# Reading a minibinder interface, swap by swap

The target is a DUF4440 domain-containing protein from an unclassified Rhodococcus, and the binder is a 78-residue minibinder.

Target sequence: MAIEHVIGLEKALLDPATRSSQTELDRLLDPSFEEIGASGRLWTRREMIAALIDAPESEPIKSANFNGRRIADDIVHVTYETWHEDRHARRSSWWRRVDAGWTLLFHQGTPIQAVARKRSADIKTALPR

Starting binder sequence: MEEKEIELLAEFETEDGFIIRVELENDLIVTVFVYYKGELLWSKEYDLGGLKGYGIIDVALHAIKKAEEFIEEYLKNQ

The predicted pose of the binder on its target:
């Protein structure tokens, strides 16, 4: 089913192997892809790919509460939540059908308030020396 | 009126006398700086607002590694 398939693609974009792969990002991100970041910054496709390729290697991002709706014949809207460290967000994505597949057209995550923690102490502990 | 909030995440000196400084702006932007004898040689910014779920600590450690890579390359070209 299209909705289940698109949710699978959304989950793939949370996987470190996909997020660090130029080939997979080129396949999954629509030519017109944009994202509104948590700061309000508008990210272009080129900027997002560059940032993901340059980003640290990480554990898989925890996600849950996926909901998909077929808004039009060629549009699926997906919402879900993610967690990592003290960062929690509710996310919205629009996927567009292109030929035989689906590509991500738009994404926006909205931070949900998290419990504050001491970051400088954690960084000191993790430094090699 | 809103003001920038800057948190110092780390600052230390390397064996070769470089200062690596990491700052967090408004809980979203991690910037790493490399100084030598008080002069800024290099910096890099990571905007976590678009990275989906990356943690500040993970990015700060990554930024420090990149700063160390810059220093290593800088020393090779002296």
């Amino acid at each position: 089913m299209a909705i289940e398939h698109v949710i699978g693609l959304e989950k793939a974009l949370l996987d470190p192997a996909t997020r660090s792969s130029q080939t997979e990002l080129d396949r999954l991100l629509d030519p017109s892809f944009e994202e509104i970041g948590a700061s309000g910054r508008l990210w272009t496709r080129r900027e997002m790919i560059a940032a993901l390729i340059d980003a640290p290697e990480s554990e898989p991002i925890k996600s849950a509460n996926f909901n998909g709706r077929r808004i039009a014949d060629d549009i699926v809207h997906v919402t879900y939540e993610t967690w990592h460290e003290d960062r929690h967000a509710r996310r919205s994505s629009w996927w567009r059908r292109v030929d035989a597949g689906w590509t991500l057209l738009f994404h926006q995550g909205t931070p949900i308030q998290a419990v504050a923690r001491k970051r400088s102490a954690d960084i000191k502990t993790a430094l090699p020396r | 009126m809103e003001e920038k909030e800057i948190e110092l995440l780390a600052e230390f000196e390397t064996e070769d006398g470089f200062i690596i400084r990491v700052e967090l702006e408004n809980d979203l932007i991690v910037t790493v700086f490399v100084y030598y004898k008080g002069e800024l040689l290099w910096s890099k910014e990571y905007d976590l607002g678009g990275l989906k779920g990356y943690g500040i600590i993970d990015v700060a450690l990554h930024a420090i590694k990149k700063a160390e890579e810059f220093i290593e390359e800088y020393l090779k070209n002296q």

The site mixes charged and greasy surfaces. A binder loop around positions 48 to 54 reaches toward target R19, A51, R91 and H107. The following helix lies along target P56, H84, E85, I123 and L127, while the binder's strands meet target A38, S39, R41, W43 and R119.

Every structure and binding effect described here is computed, not measured. Each mutant is made from the working design, the best so far, and replaces it only by scoring above it.

## 1. L28G

Binder L28, in the third strand, rests against target A38 and S39. Swapping it for glycine is predicted to weaken binding greatly. The mutant cannot be placed reliably on the target. Glycine removes the packing side chain and may also loosen the strand.

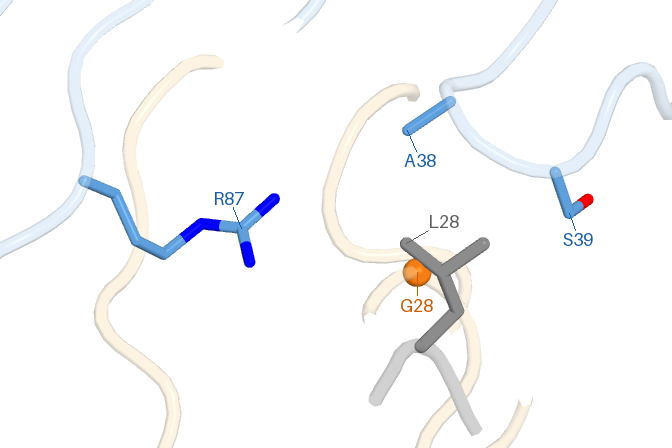
L28G beside target A38, S39 and R87, with the old side chain gray, the new residue orange and target residues blue. Each close-up shows one of several predicted models, with close polar atoms joined by dashes; the discussion ignores those that don't recur across predictions.

## 2. K44F/K52I

Binder K44, in the fourth strand, forms a salt bridge with target D54. Loop residue K52 pairs with target E10 and lies against R91 and H107. With both lysines made hydrophobic, predicted affinity falls sharply, and no trustworthy pose emerges. Greasy groups may suit these charged surroundings poorly, though neither swap can be blamed alone.

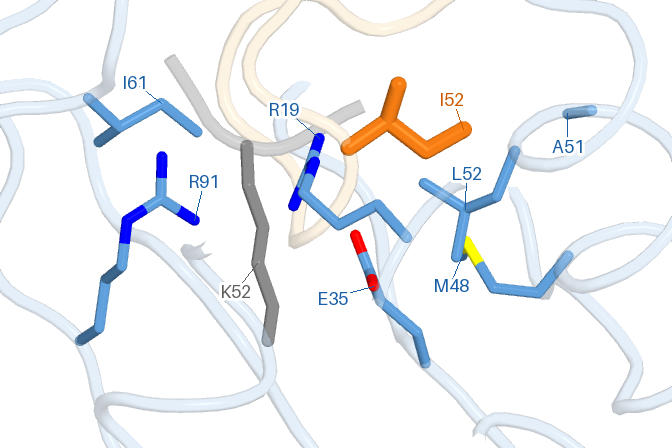
K52I amid target R19, E35, M48 and R91.

## 3. G50H/K52A

Binder G50 grazes target E35, G37, W43 and M48. This mutant enlarges it and trims away the K52 side chain that reaches target E10. It scores below the working design, with an uncertain binding mode. Crowding by histidine or the loss of lysine's contacts could be responsible.

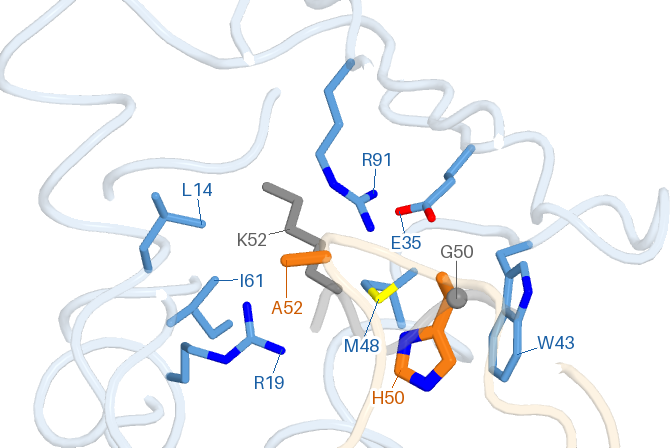
G50H and K52A near target E35, W43, M48 and R91.

## 4. L8S/K52D

Binder L8, in the first strand, only brushes target S120, while K52D reverses the charge facing target E10. The pair is predicted to be tolerated, without a gain, and is not kept.

The pose shifts, and S8 has no stable partner. Binder D52 forms a salt bridge with target R91 and a backbone hydrogen bond to R19, while binder D47 trades target R41 for S39. A positive charge at 52 thus appears dispensable here, perhaps because partners of either sign are nearby.

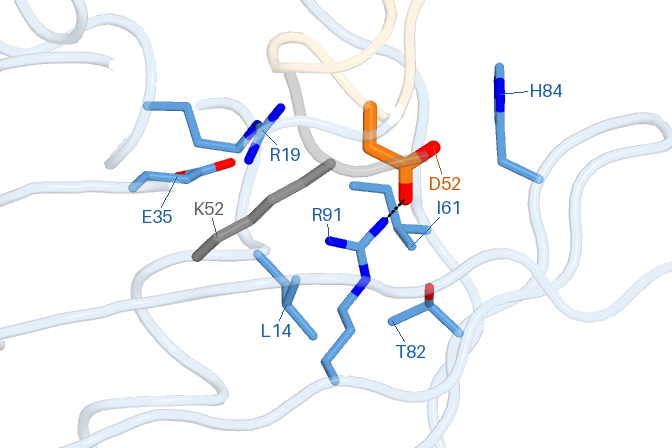
K52D with target R19, E35, H84 and R91.

## 5. L24K/K44T

Binder L24, in the second strand, has marginal contact with target R119, and binder K44 pairs with target D54. Predicted affinity is lower after these swaps, and the complex is not modelled with confidence. Losing the salt bridge could matter, as could putting a charge where leucine may support the fold.

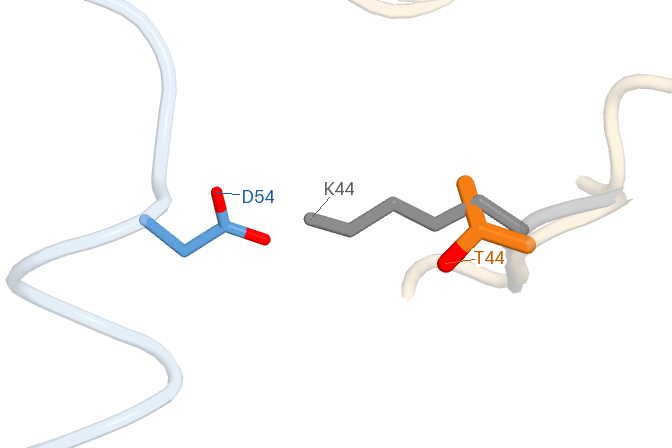
K44T near target D54, with the mutant laid onto the working design's pose.

## 6. L51E

In the binder loop, L51 touches target A51 and hydrogen-bonds through its backbone to target R19. Glutamate here is predicted to be very damaging. No dependable pose is found, but a plausible cost is moving a charge out of water and against a nonpolar patch.

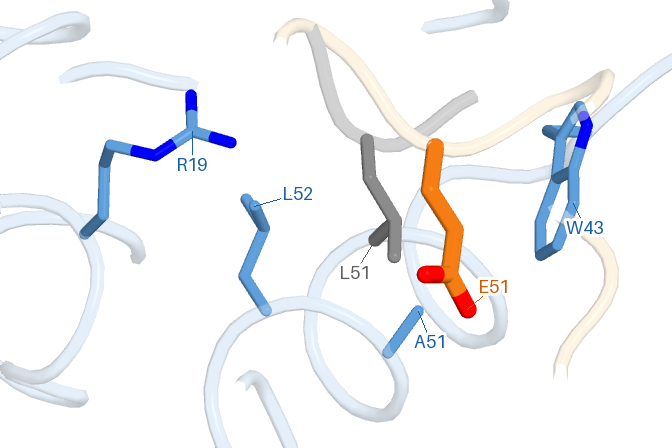
L51E among target R19, W43, A51 and L52.

## 7. D27N/K52R

Binder D27, in a loop, makes a salt bridge with target R119 and a backbone hydrogen bond to R87. Binder K52 still pairs with target E10. Predicted affinity rises, and this mutant becomes the working design.

N27 holds target R119 by a hydrogen bond. R52 hydrogen-bonds to target Y80 and H107, and through its backbone to R19, despite the like charges of R19 and R91. Arginine's broad, donor-rich tip may offset that repulsion, but the credit belongs to the pair of swaps.

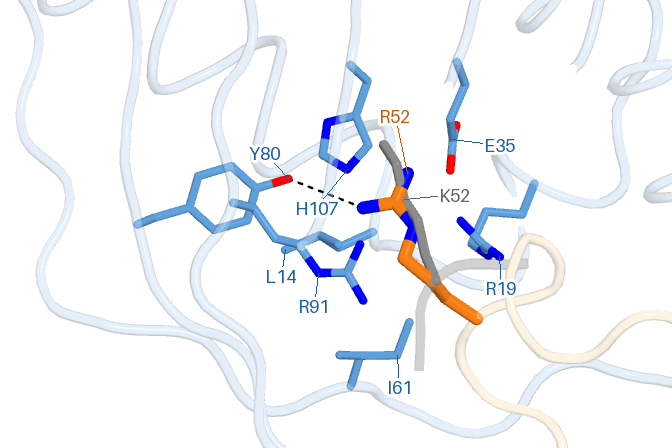
K52R with target R19, Y80, R91 and H107.

## 8. D47Y

Binder D47, in the fourth strand, now hydrogen-bonds to target S39 and touches W43, having lost its salt bridge to R41. Tyrosine is predicted to strengthen binding greatly, and it joins N27 and R52 in the working design.

Y47 lies against target S39, R41 and W43, probably covering that surface better than a small carboxylate can. The adjoining loop also resettles: binder G50 gains a backbone hydrogen bond to target R91, L51 meets target M48, L52 and H107, and R52 pairs with target E35. Some of the benefit may come from this rearrangement.

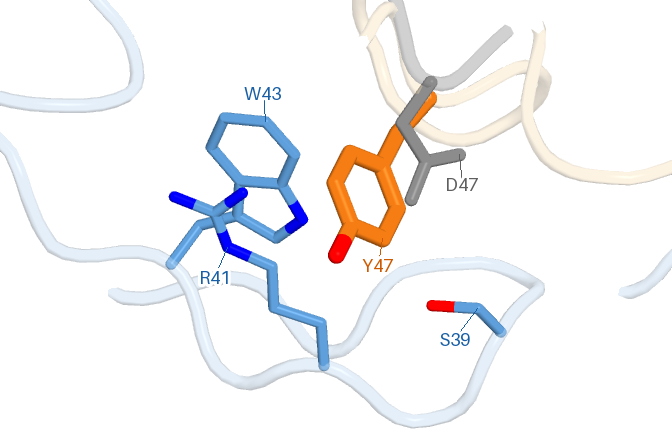
D47Y beside target S39, R41 and W43.

## 9. Y54T

Binder Y54 nestles among target P56, S58, I61 and H84. The threonine mutant scores far below the working design, and its placement is unresolved. Threonine keeps a hydroxyl but is probably too short to fill the space the ring occupied.

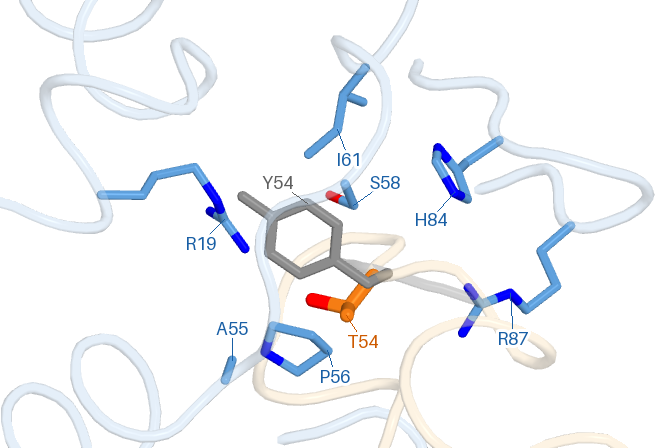
Y54T among target P56, S58, I61 and H84.

## 10. L51P/R52A

The backbone of binder L51 hydrogen-bonds to target R19 and E35. Binder R52 pairs with that same glutamate and lies along target W43, M48 and A51. Predicted affinity falls steeply when both are swapped.

P51 touches target W43, M48 and A51 but makes neither backbone bond, while A52 retains only a backbone bond to target R19. Proline has no amide hydrogen to donate and alanine cannot form a salt bridge, so either could contribute.

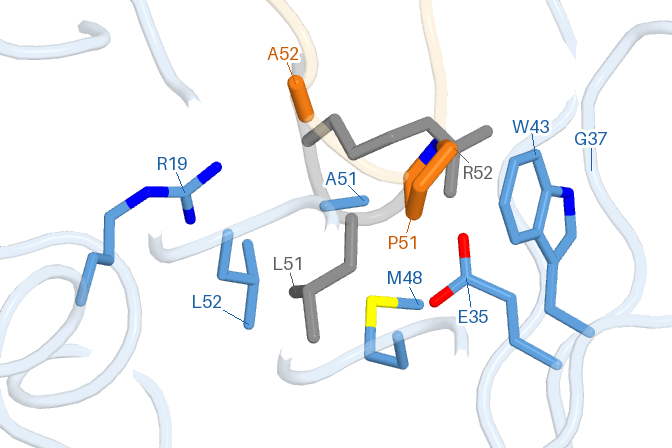
L51P and R52A near target R19, E35, W43 and M48.

## 11. Y47L/L51T

Binder Y47 covers target S39, R41 and W43, and binder L51 contacts target M48, L52 and H107. These swaps are predicted to be strongly damaging, leaving no credible model of the complex. Both side chains shrink, so packing may suffer at either patch.

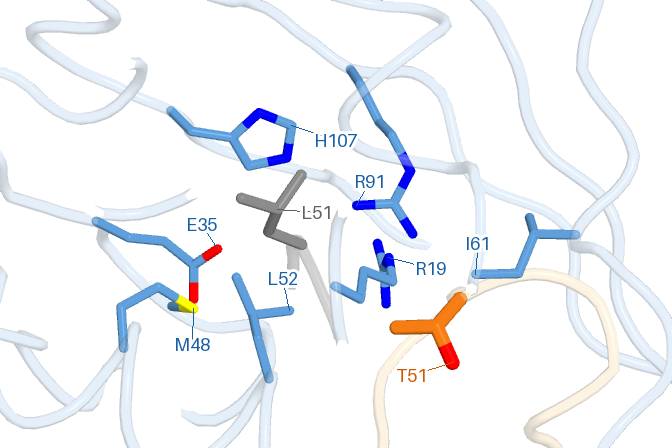
L51T near target M48, L52 and H107, with the mutant overlaid on the working design's pose.

## 12. I56L

At the start of the binder helix, I56 leans on target R87 and makes a backbone hydrogen bond to E85. Predicted affinity is much lower with leucine, and the binder's position becomes uncertain. The two residues are isomers, which suggests that side-chain shape matters here beyond hydrophobicity.

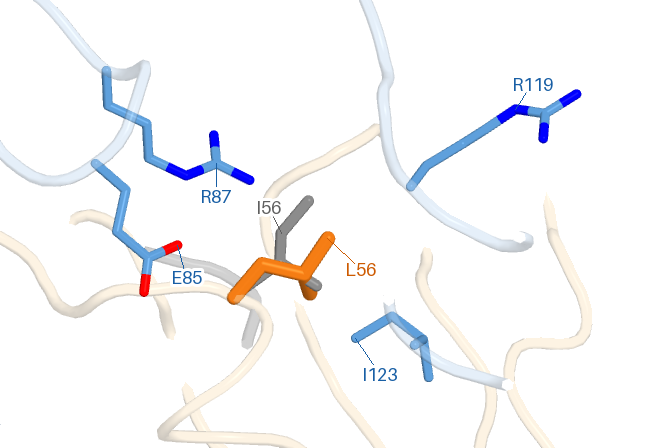
I56L with target E85, R87, R119 and I123.

## 13. R52K/I56M

Binder R52 forms a salt bridge with target E35, and binder I56 sits against target R87. Together the swaps are predicted to weaken binding severely.

K52 keeps its backbone bond to target R19 but lacks the salt bridge. M56 still bonds to target E85 but touches I123 instead of R87, and binder H62 loses contacts with target D54. Preserving charge and hydrophobicity seems insufficient when the geometry changes, although the two effects cannot be separated.

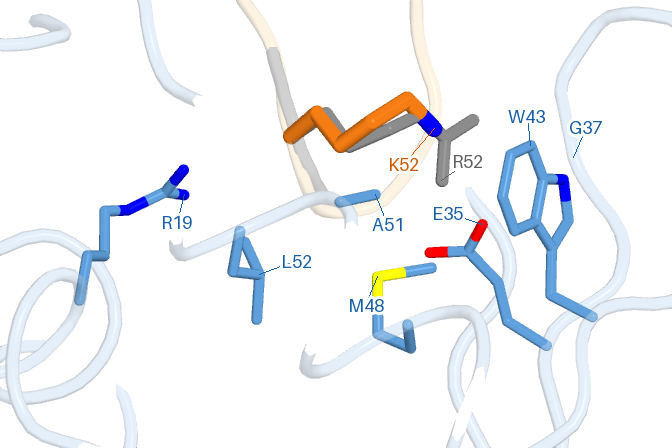
R52K near target R19, E35, W43 and A51.

## 14. A10Q/F12M

In the binder's first strand, A10 skims target L127 and P128, while F12 rests on target P128 and R129. Predicted affinity is essentially unchanged, so the working design stays. Q10 hydrogen-bonds to the backbone of target P128, whereas M12 makes only faint contact. The new bond may balance the lost ring packing, or this region may contribute little.

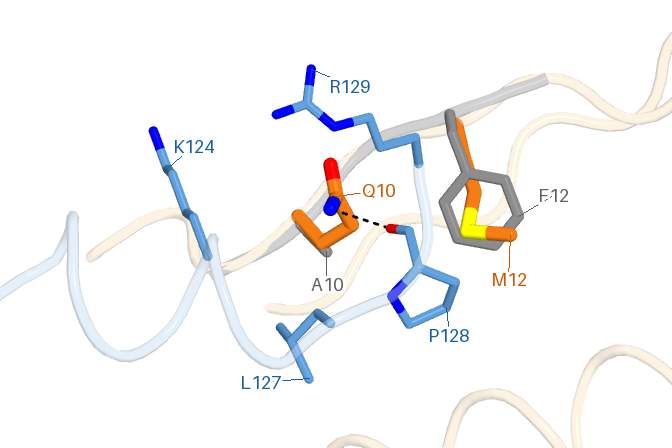
A10Q and F12M beside target L127, P128 and R129.

## 15. E7K

Binder E7, also in the first strand, lies against target R119 and forms a salt bridge with it. The charge-reversed mutant scores far below the working design. K7 merely grazes target S120, and farther away binder L51 loses its packing with target M48 and L52. Repulsion between lysine and target R119 is a likely cause.

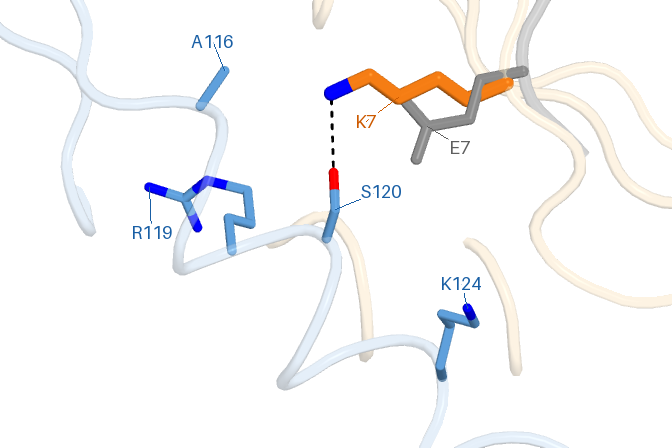
E7K near target A116, R119 and S120.

## 16. E7L/K66R

Here binder E7, the partner of target R119, becomes neutral, and helix residue K66, only just within reach of target D54, becomes arginine. The mutant scores about level with the working design and is not carried forward.

L7 touches target S120, R66 forms a salt bridge with target D54, and binder Y46 gains a hydrogen bond to the same aspartate. Either a neutral residue at 7 costs little, or the new contacts compensate.

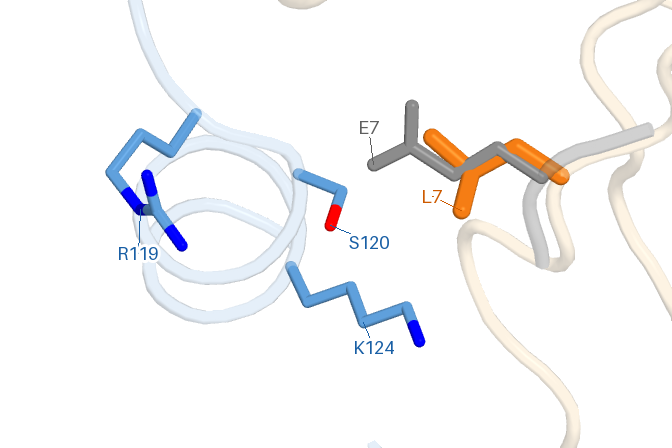
E7L near target R119, S120 and K124.

## 17. L51W

Binder L51, seated against target M48, L52 and H107, is swapped for tryptophan. Predicted affinity falls a long way, and no convincing bound arrangement appears. The indole is probably too bulky for the space leucine occupies.

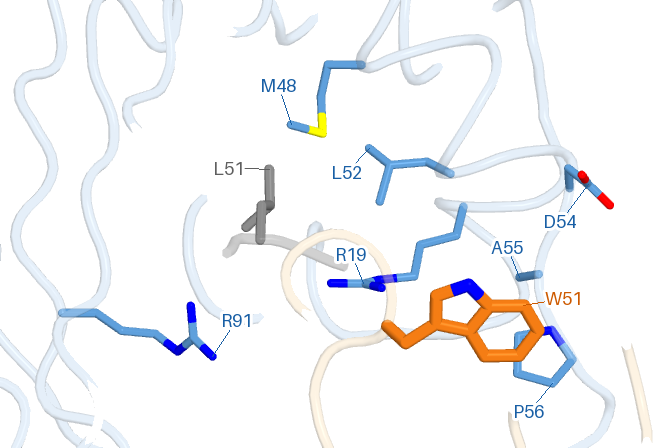
L51W near target R19, M48 and L52, with the mutant superimposed on the working design's pose.

## The resulting design

The best design overall is D27N/D47Y/K52R. Its predicted affinity is far higher than that of the starting binder, and its interface is modelled with confidence.

Final binder sequence: MEEKEIELLAEFETEDGFIIRVELENNLIVTVFVYYKGELLWSKEYYLGGLRGYGIIDVALHAIKKAEEFIEEYLKNQ

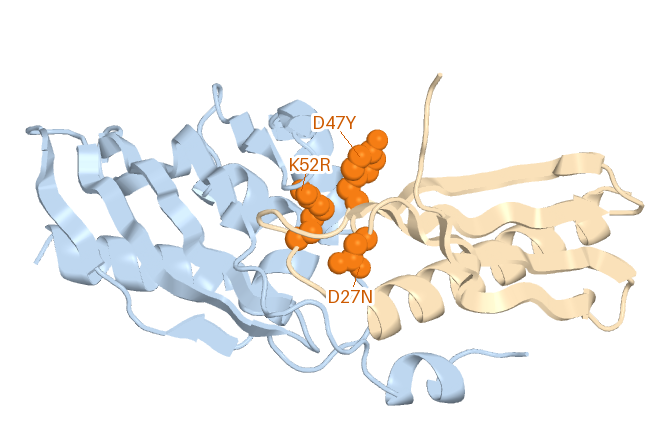
The whole final complex, with the target pale blue, the binder pale orange and the side chains of N27, Y47 and R52 as orange spheres.

## What this target wants

The predictions favor a closely fitted binder segment from position 47 to 56. The clearest gain comes from tyrosine at 47, spread over target S39, R41 and W43. Position 51 favors a medium-sized hydrophobe, leucine, with its backbone free to bond to target R19 and E35. Tyrosine is preferred at 54, against target P56, I61 and H84, and isoleucine at 56, against target R87.

Arginine at binder 52, paired with target E35, and asparagine at 27, bonded to target R119, are favored as a pair. Beyond these, the predictions support keeping leucine at 28 against target A38 and S39 and, less certainly, lysine at 44 opposite target D54. Position 7 suits glutamate, with leucine tolerated alongside K66R, and positions 10 and 12 show some latitude.

The predictions argue against glycine at binder 28, a positive charge at 7, charge or extra bulk at 51, and a small side chain at 54. Even a swap that looks conservative, such as leucine for isoleucine at 56, can carry a large predicted cost.